Q: An aspartate in a loop just ahead of a helix marks this site on a dinitrogenase iron-molybdenum cofactor biosynthesis domain-containing protein from Acidobacteriota. The binder is a nanobody, numbered sequentially along its chain.

The target is: MKRIAIPLVGGKFSEHFGGAEQFALVAVDETTKKPTSIEVTAAPPHARGAFPAWLRERRVDAVIVGGIGGRASSMFSAYGIDVVTGVAGGDPAVLATAYVAGELSSRGSRCEGGHLHDCDHHEHP

The starting nanobody is: QVQLVESGGGLVQPGRSLRLSCAASGYPIGLYSKAWYRQAPGKQRELVASINFLGSTDYADSVKGRFTISRDNGKNTVYLQMNSLKPEDTAVYYCNVGYGVYWGQGTQVTVSS

Structure prediction before any mutation:
């Protein structure tokens, strides 16, 4: 069983990891590659290192984001939690399933450094 | 994988109702977001109604108050109730699961005198 975290704002995929209001925690069966549950829970209060530590406590194996700050990324690396970057959006169950199936990997189309500026992207409509 | 089969389309007079069904097989779709799209001849496919994985619904302005999306996870089915049909609702209607990932074959709805 893999546990995949997907940041949410307004019930939708949040491109910015640090801006999440909630997380969708998707459980995916590694054998069937199918989602088995989604738990949506409030993100912890914003504090330095709070999100990565909080997700580690919830036994998260991977996080799927648009952009993520270098500090948070380093903390996930130290915890052995995989981070997929450059994702523009999608249904949490689809994203998590694609990750477990090996069909989702980090993309170079997003800006590094924790926010999505300077790359001809639009604000979410 | 997931297979989607729409049904319930047909030819109806203006002002009448139709109920579209989208039966899913191969895997339960209850954890996915679901939607109905439509495409009229010569036009781009457009979103008609959606129900996200949390159960929140949204509708195109042109159908608000007339169309209702619903789901029955026990039957692995999503529905579109279409009331007060107008000629401009004439289109092929497509079931969609997972924000564009899984698509049905479509069912024709024709509203004409």
């Amino acid at each position: 069983m893999k546990r995949i975290a997907i940041p949410l704002v307004g019930g939708k995929f949040s491109e910015h990891f640090g801006g999440a209001e909630q997380f969708a925690l998707v459980a995916v069966d590694e054998t069937t590659k199918k989602p088995t549950s989604i738990e949506v829970t409030a993100a912890p209060p914003h504090a330095r290192g709070a999100f990565p530590a909080w997700l580690r406590e919830r036994r998260v194996d991977a996080v799927i984001v648009g952009g993520i700050g270098g500090r948070a990324s380093s903390m996930f690396s130290a915890y052995g939690i995989d981070v997929v970057t450059g994702v523009a959006g999608g249904d949490p169950a689809v994203l998590a399933t694609a990750y477990v199936a090996g069909e989702l990997s980090s993309r170079g189309s997003r800006c590094e450094g924790g926010h999505l500026h300077d790359c001809d992207h639009h604000e979410h409509p | 994988q997931v297979q989607l089969v729409e049904s319930g389309g047909g030819l109806v007079q203006p002002g009448r109702s139709l109920r579209l069904s989208c039966a899913a097989s191969g895997y339960p779709i209850g954890l996915y977001s679901k939607a109905w799209y439509r495409q009229a001849p010569g036009k781009q496919r457009e979103l008609v109604a959606s129900i996200n994985f949390l159960g929140s619904t949204d509708y195109a302005d042109s159908v608000k108050g007339r169309f209702t999306i619903s789901r029955d996870n026990g039957k692995n089915t999503v529905y579109l109730q279409m009331n007060s049909l107008k000629p401009e609702d004439t289109a092929v209607y497509y079931c969609n699961v997972g924000y564009g990932v899984y698509w049905g074959q479509g069912t024709q709805v024709t509203v004409s005198s």

How do they meet?

A: Every structure and outcome here is computed, not measured. The aspartate is the target's D91, hydrogen-bonded to the binder's S33. The binder's CDR1 also lies along target residues K34 to I38, CDR2 reaches the target's L8, I38, V40 and P92, and CDR3 meets its G90, D91 and V94. Each design is compared with the parent sequence, the best so far.

Q: What happens with Y27E in CDR1 and N52Y in CDR2?

A: Predicted binding is weaker. Y27 rests against the target's K34 and P35 and hydrogen-bonds to the P35 backbone, while glutamate only grazes K34. Y52 improves on asparagine's faint touch of target G11, meeting G11 and K12 and bonding to the F13 backbone. The loss at 27 may outweigh that gain, but neither edit is isolated.

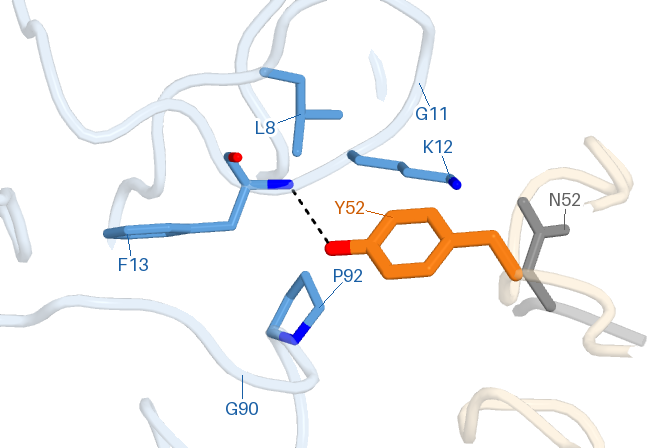
N52Y near the target's G11, K12 and F13, with the old side chain gray, the new one orange and target residues blue. Only one of the repeated predictions is pictured each time, with dashes for its possible hydrogen bonds; the description keeps to bonds found in a majority of the models.

Q: And S33D, in CDR1?

A: It ranks far lower, with no reliable placement on the target. Serine bonds to the target's D91 through both backbone and side chain. Aspartate probably sets one negative charge against another.

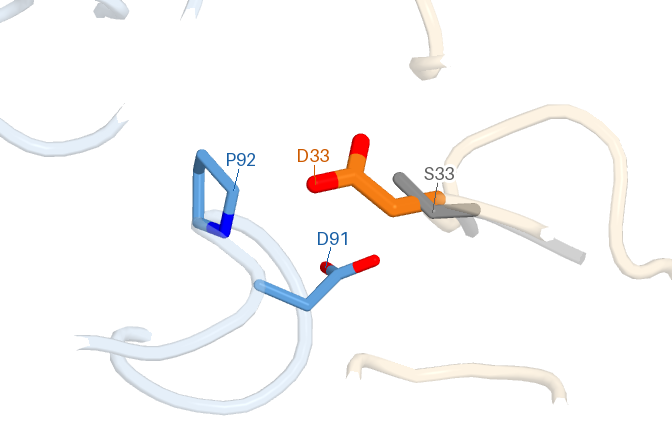
S33D beside the target's D91 and P92.

Q: How do G26E in CDR1 and Y99H in CDR3 fare together?

A: The pair is predicted to be harmless, though no improvement. E26 gains a backbone hydrogen bond to target K34, which glycine only brushes. H99 keeps tyrosine's contact with target D91 but not G90, and the binder's Y27 loses hold of P35. Gains and losses may cancel, and the parent sequence stays.

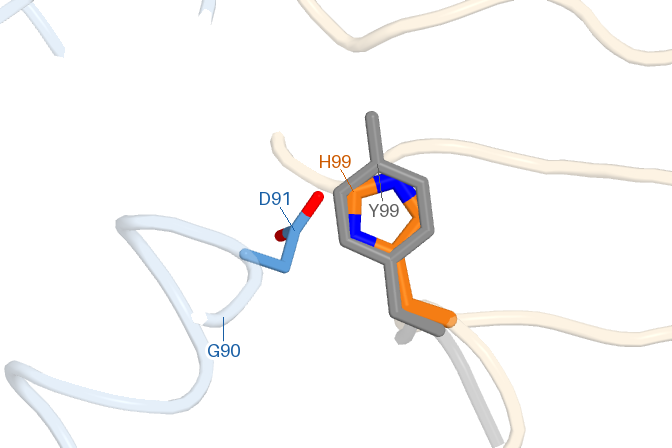
Y99H with the target's G90 and D91.

Q: What about F53E, in CDR2?

A: Predicted binding is much weaker, and the model cannot settle on a complex. Phenylalanine sits against the target's L8, I38 and P92. This nonpolar patch offers a carboxylate nothing to replace the water it would shed.

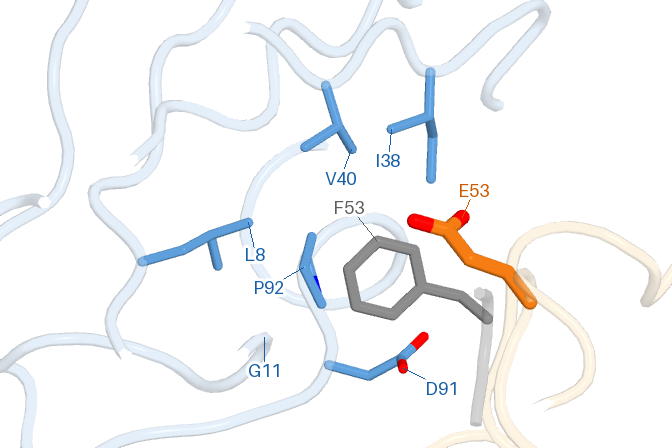
F53E laid onto the parent's pose, near the target's L8, I38 and P92.

Q: What does Y32M do in CDR1?

A: The modelled interface deteriorates. Tyrosine spans the target's P35, A93 and V94, whereas methionine reaches only V94. The binder's Y27 also trades its bond to the P35 backbone for one to target T97. A broad ring seems to bridge strand and helix better than a slender chain.

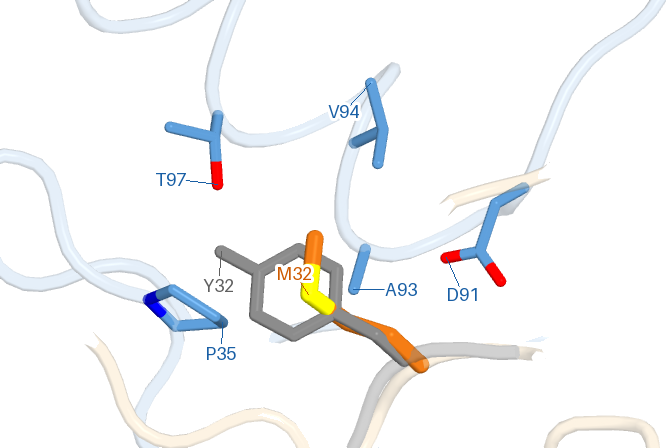
Y32M among the target's P35, A93, V94 and T97.

Q: And G98E, in CDR3?

A: It comes out behind in the prediction. Glycine lightly touches the target's D91 and V94, and glutamate presses on V94. CDR2 gains contacts with target G11 and V40, but Y27 loses K34 and P35, suggesting that the added side chain shifts the binder.

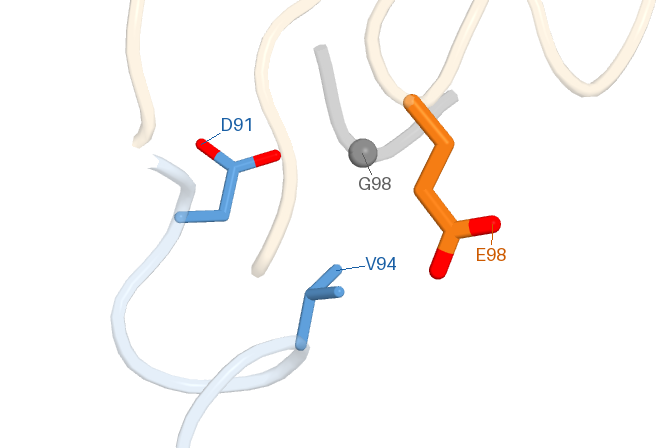
G98E next to the target's D91 and V94.

Q: How about Y32W with Y99F?

A: This design ranks much lower, without a dependable binding position. Tryptophan may be too bulky for tyrosine's place against target P35, A93 and V94, while F99 removes a hydroxyl near G90 and D91. This design alone cannot separate the two.

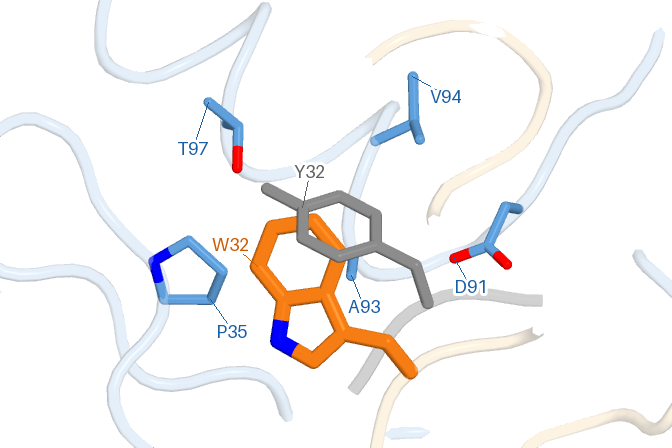
Y32W with the target's P35, D91, A93 and V94.

Q: And Y99F paired with G30R, in CDR1?

A: Predicted binding is stronger, and both edits enter the parent sequence. R30 skims target T36, where glycine has no lasting contact, and F99 keeps D91 but loses G90. These contacts explain little, and neither edit can take the credit alone. Since F99 is tolerated here, W32 is the likelier problem in the previous design.

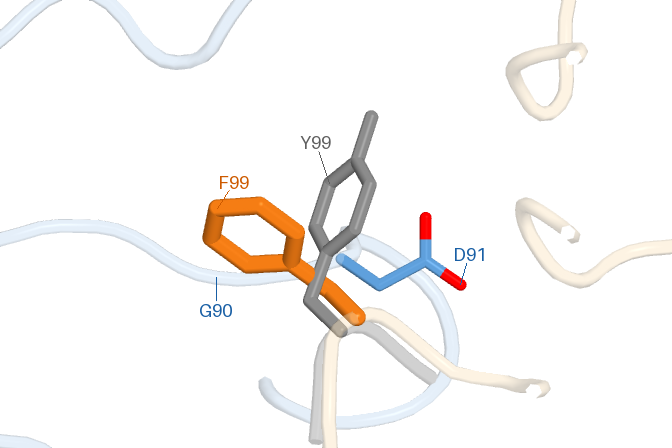
Y99F beside the target's G90 and D91.

Q: What comes of S56I, in CDR2?

A: The modelled interface improves, so I56 is carried forward. Serine makes no consistent contact, but isoleucine lies against target G11, whose lack of a side chain probably lets a nonpolar group approach the backbone. Nearby, the binder's F53 exchanges target L8 for V40, and L54 lets go of V40.

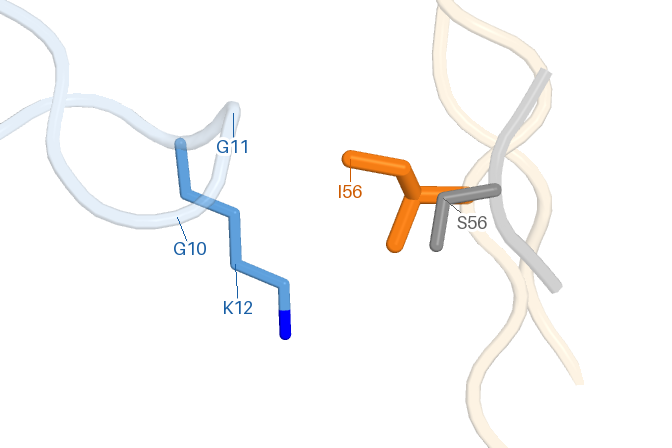
S56I by the target's G10, G11 and K12.

Q: What about G98T?

A: It falls far behind in the prediction. Threonine leans on target V94, but the binder's V101 loses that residue, L31 loses T36, and Y27 loses its bond to P35. Even a small side chain here seems to unseat other contacts.

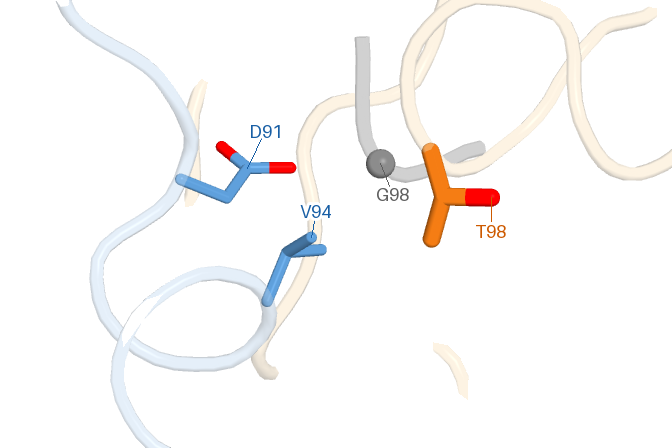
G98T near the target's D91 and V94.

Q: How does L31I fare in CDR1?

A: It ranks lower. Leucine lies along the target's P35, T36, S37 and I38. Isoleucine keeps P35 and I38 and adds A93, but misses T36 and S37, and L54 regaining V40 does not compensate. Branching closer to the backbone apparently fits this strand less well.

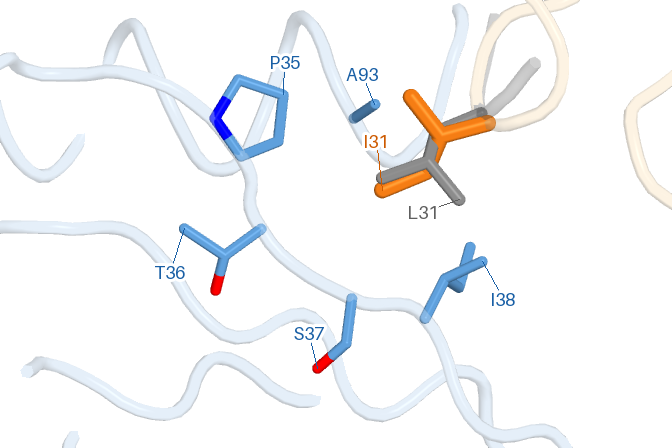
L31I along the target's P35 to I38, with A93.

Q: And L31H?

A: The edit is predicted to be very harmful. Histidine retains only the target's S37 and I38, giving up P35 and T36. A flat, polar ring probably matches neither the shape nor the greasiness of leucine.

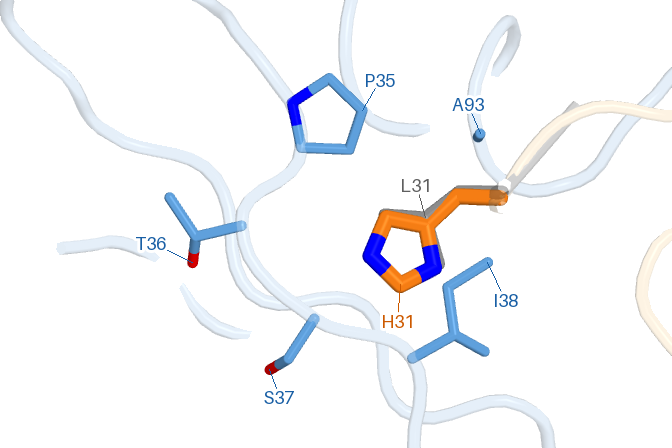
L31H with the target's P35, T36, S37 and I38.

Q: What does F99M do?

A: It comes out ahead in the prediction and joins the parent sequence. Phenylalanine contacts only target D91, while methionine covers G90 as well. Its flexible chain may follow the loop more closely, although the original tyrosine also reaches both, so contacts alone are not the whole explanation.

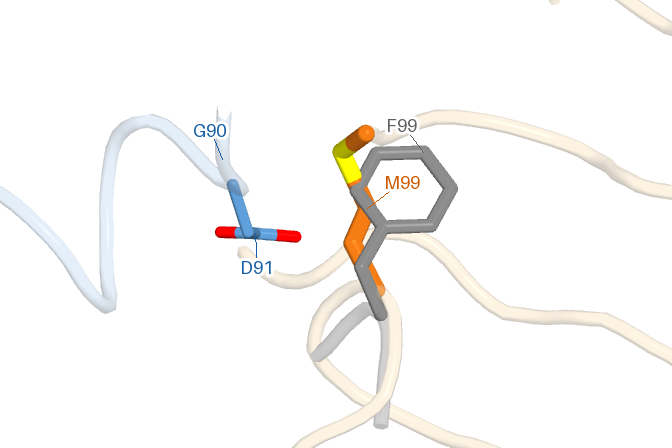
F99M against the target's G90 and D91.

Q: And L54F, in CDR2?

A: The modelled interface deteriorates sharply. In the current parent sequence, leucine touches the target's G11 and V40, and phenylalanine keeps only V40. The binder's F53 also loses V40 and I56 loses G11, as though the larger ring pushes its neighbours away.

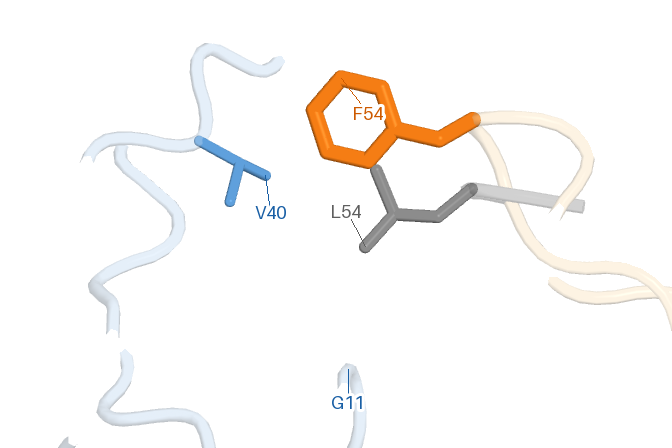
L54F with the target's G11 and V40.

Q: What happens with G98Y?

A: Predicted binding is far weaker. Tyrosine contacts target V94, but the binder's V101 loses V94 and Y27 no longer rests on P35. Charged, small and aromatic replacements all disturb Y27, which suggests a need for glycine's size or backbone flexibility.

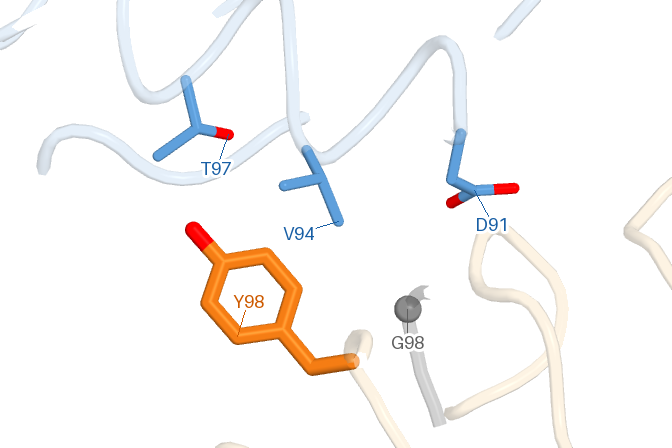
G98Y near the target's D91, V94 and T97.

Q: And Y32F?

A: It ranks lower. In this parent sequence, tyrosine touches target D91 as well as P35, A93 and V94, and phenylalanine loses just D91. The hydroxyl therefore seems useful, although no hydrogen bond from it is modelled.

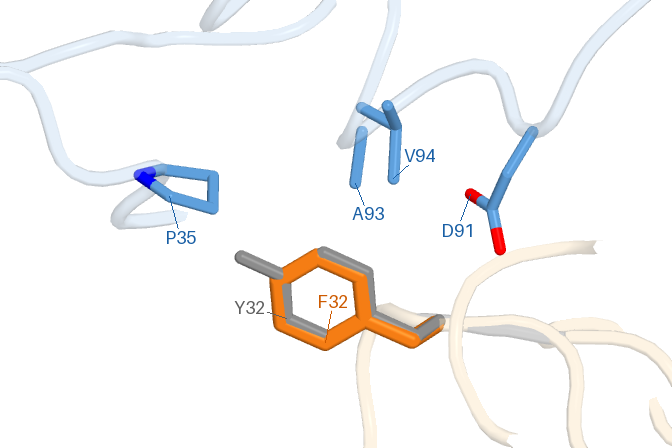
Y32F among the target's P35, D91, A93 and V94.

Q: Which design is best overall?

A: The one carrying G30R, S56I and Y99M, the last reached by way of phenylalanine. It ranks far higher than the start, with a confidently predicted interface. In that model, the binder's N52 also hydrogen-bonds to the target's G11 backbone, and its D58 forms a salt bridge with target K12.

Its sequence is: QVQLVESGGGLVQPGRSLRLSCAASGYPIRLYSKAWYRQAPGKQRELVASINFLGITDYADSVKGRFTISRDNGKNTVYLQMNSLKPEDTAVYYCNVGMGVYWGQGTQVTVSS

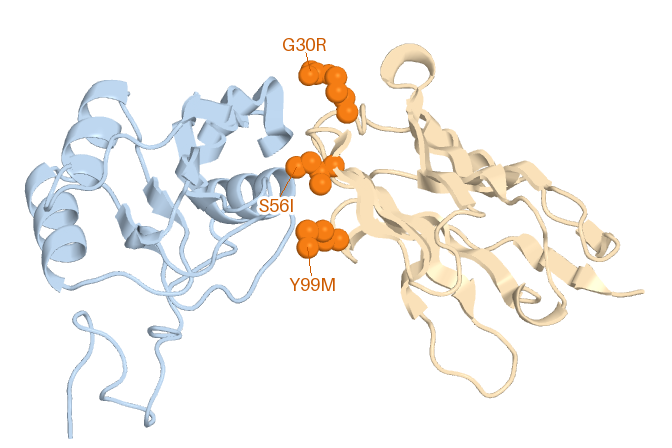
The whole final complex, with the target pale blue, the binder pale orange and side chains that differ from the start as orange spheres.

Q: So what does this target want from a binder?

A: The predictions favor a small hydrogen-bonding residue, serine, at binder position 33 facing the target's D91, with flexible methionine at 99 over G90 and D91. Along the target's strand, they favor leucine at 31 and tyrosine at 32, which bridges to the helix. Tyrosine at 27 appears to help hold P35, though it is never edited alone. In CDR2, nonpolar side chains suit the surface formed by target I38, V40 and G11: phenylalanine at 53, leucine at 54 and isoleucine at 56.

They disfavor negative charge at 33 or 53, a ring at 31 or 54, and every replacement tried for glycine at 98. A new contact seems worth little when it displaces those the binder already makes.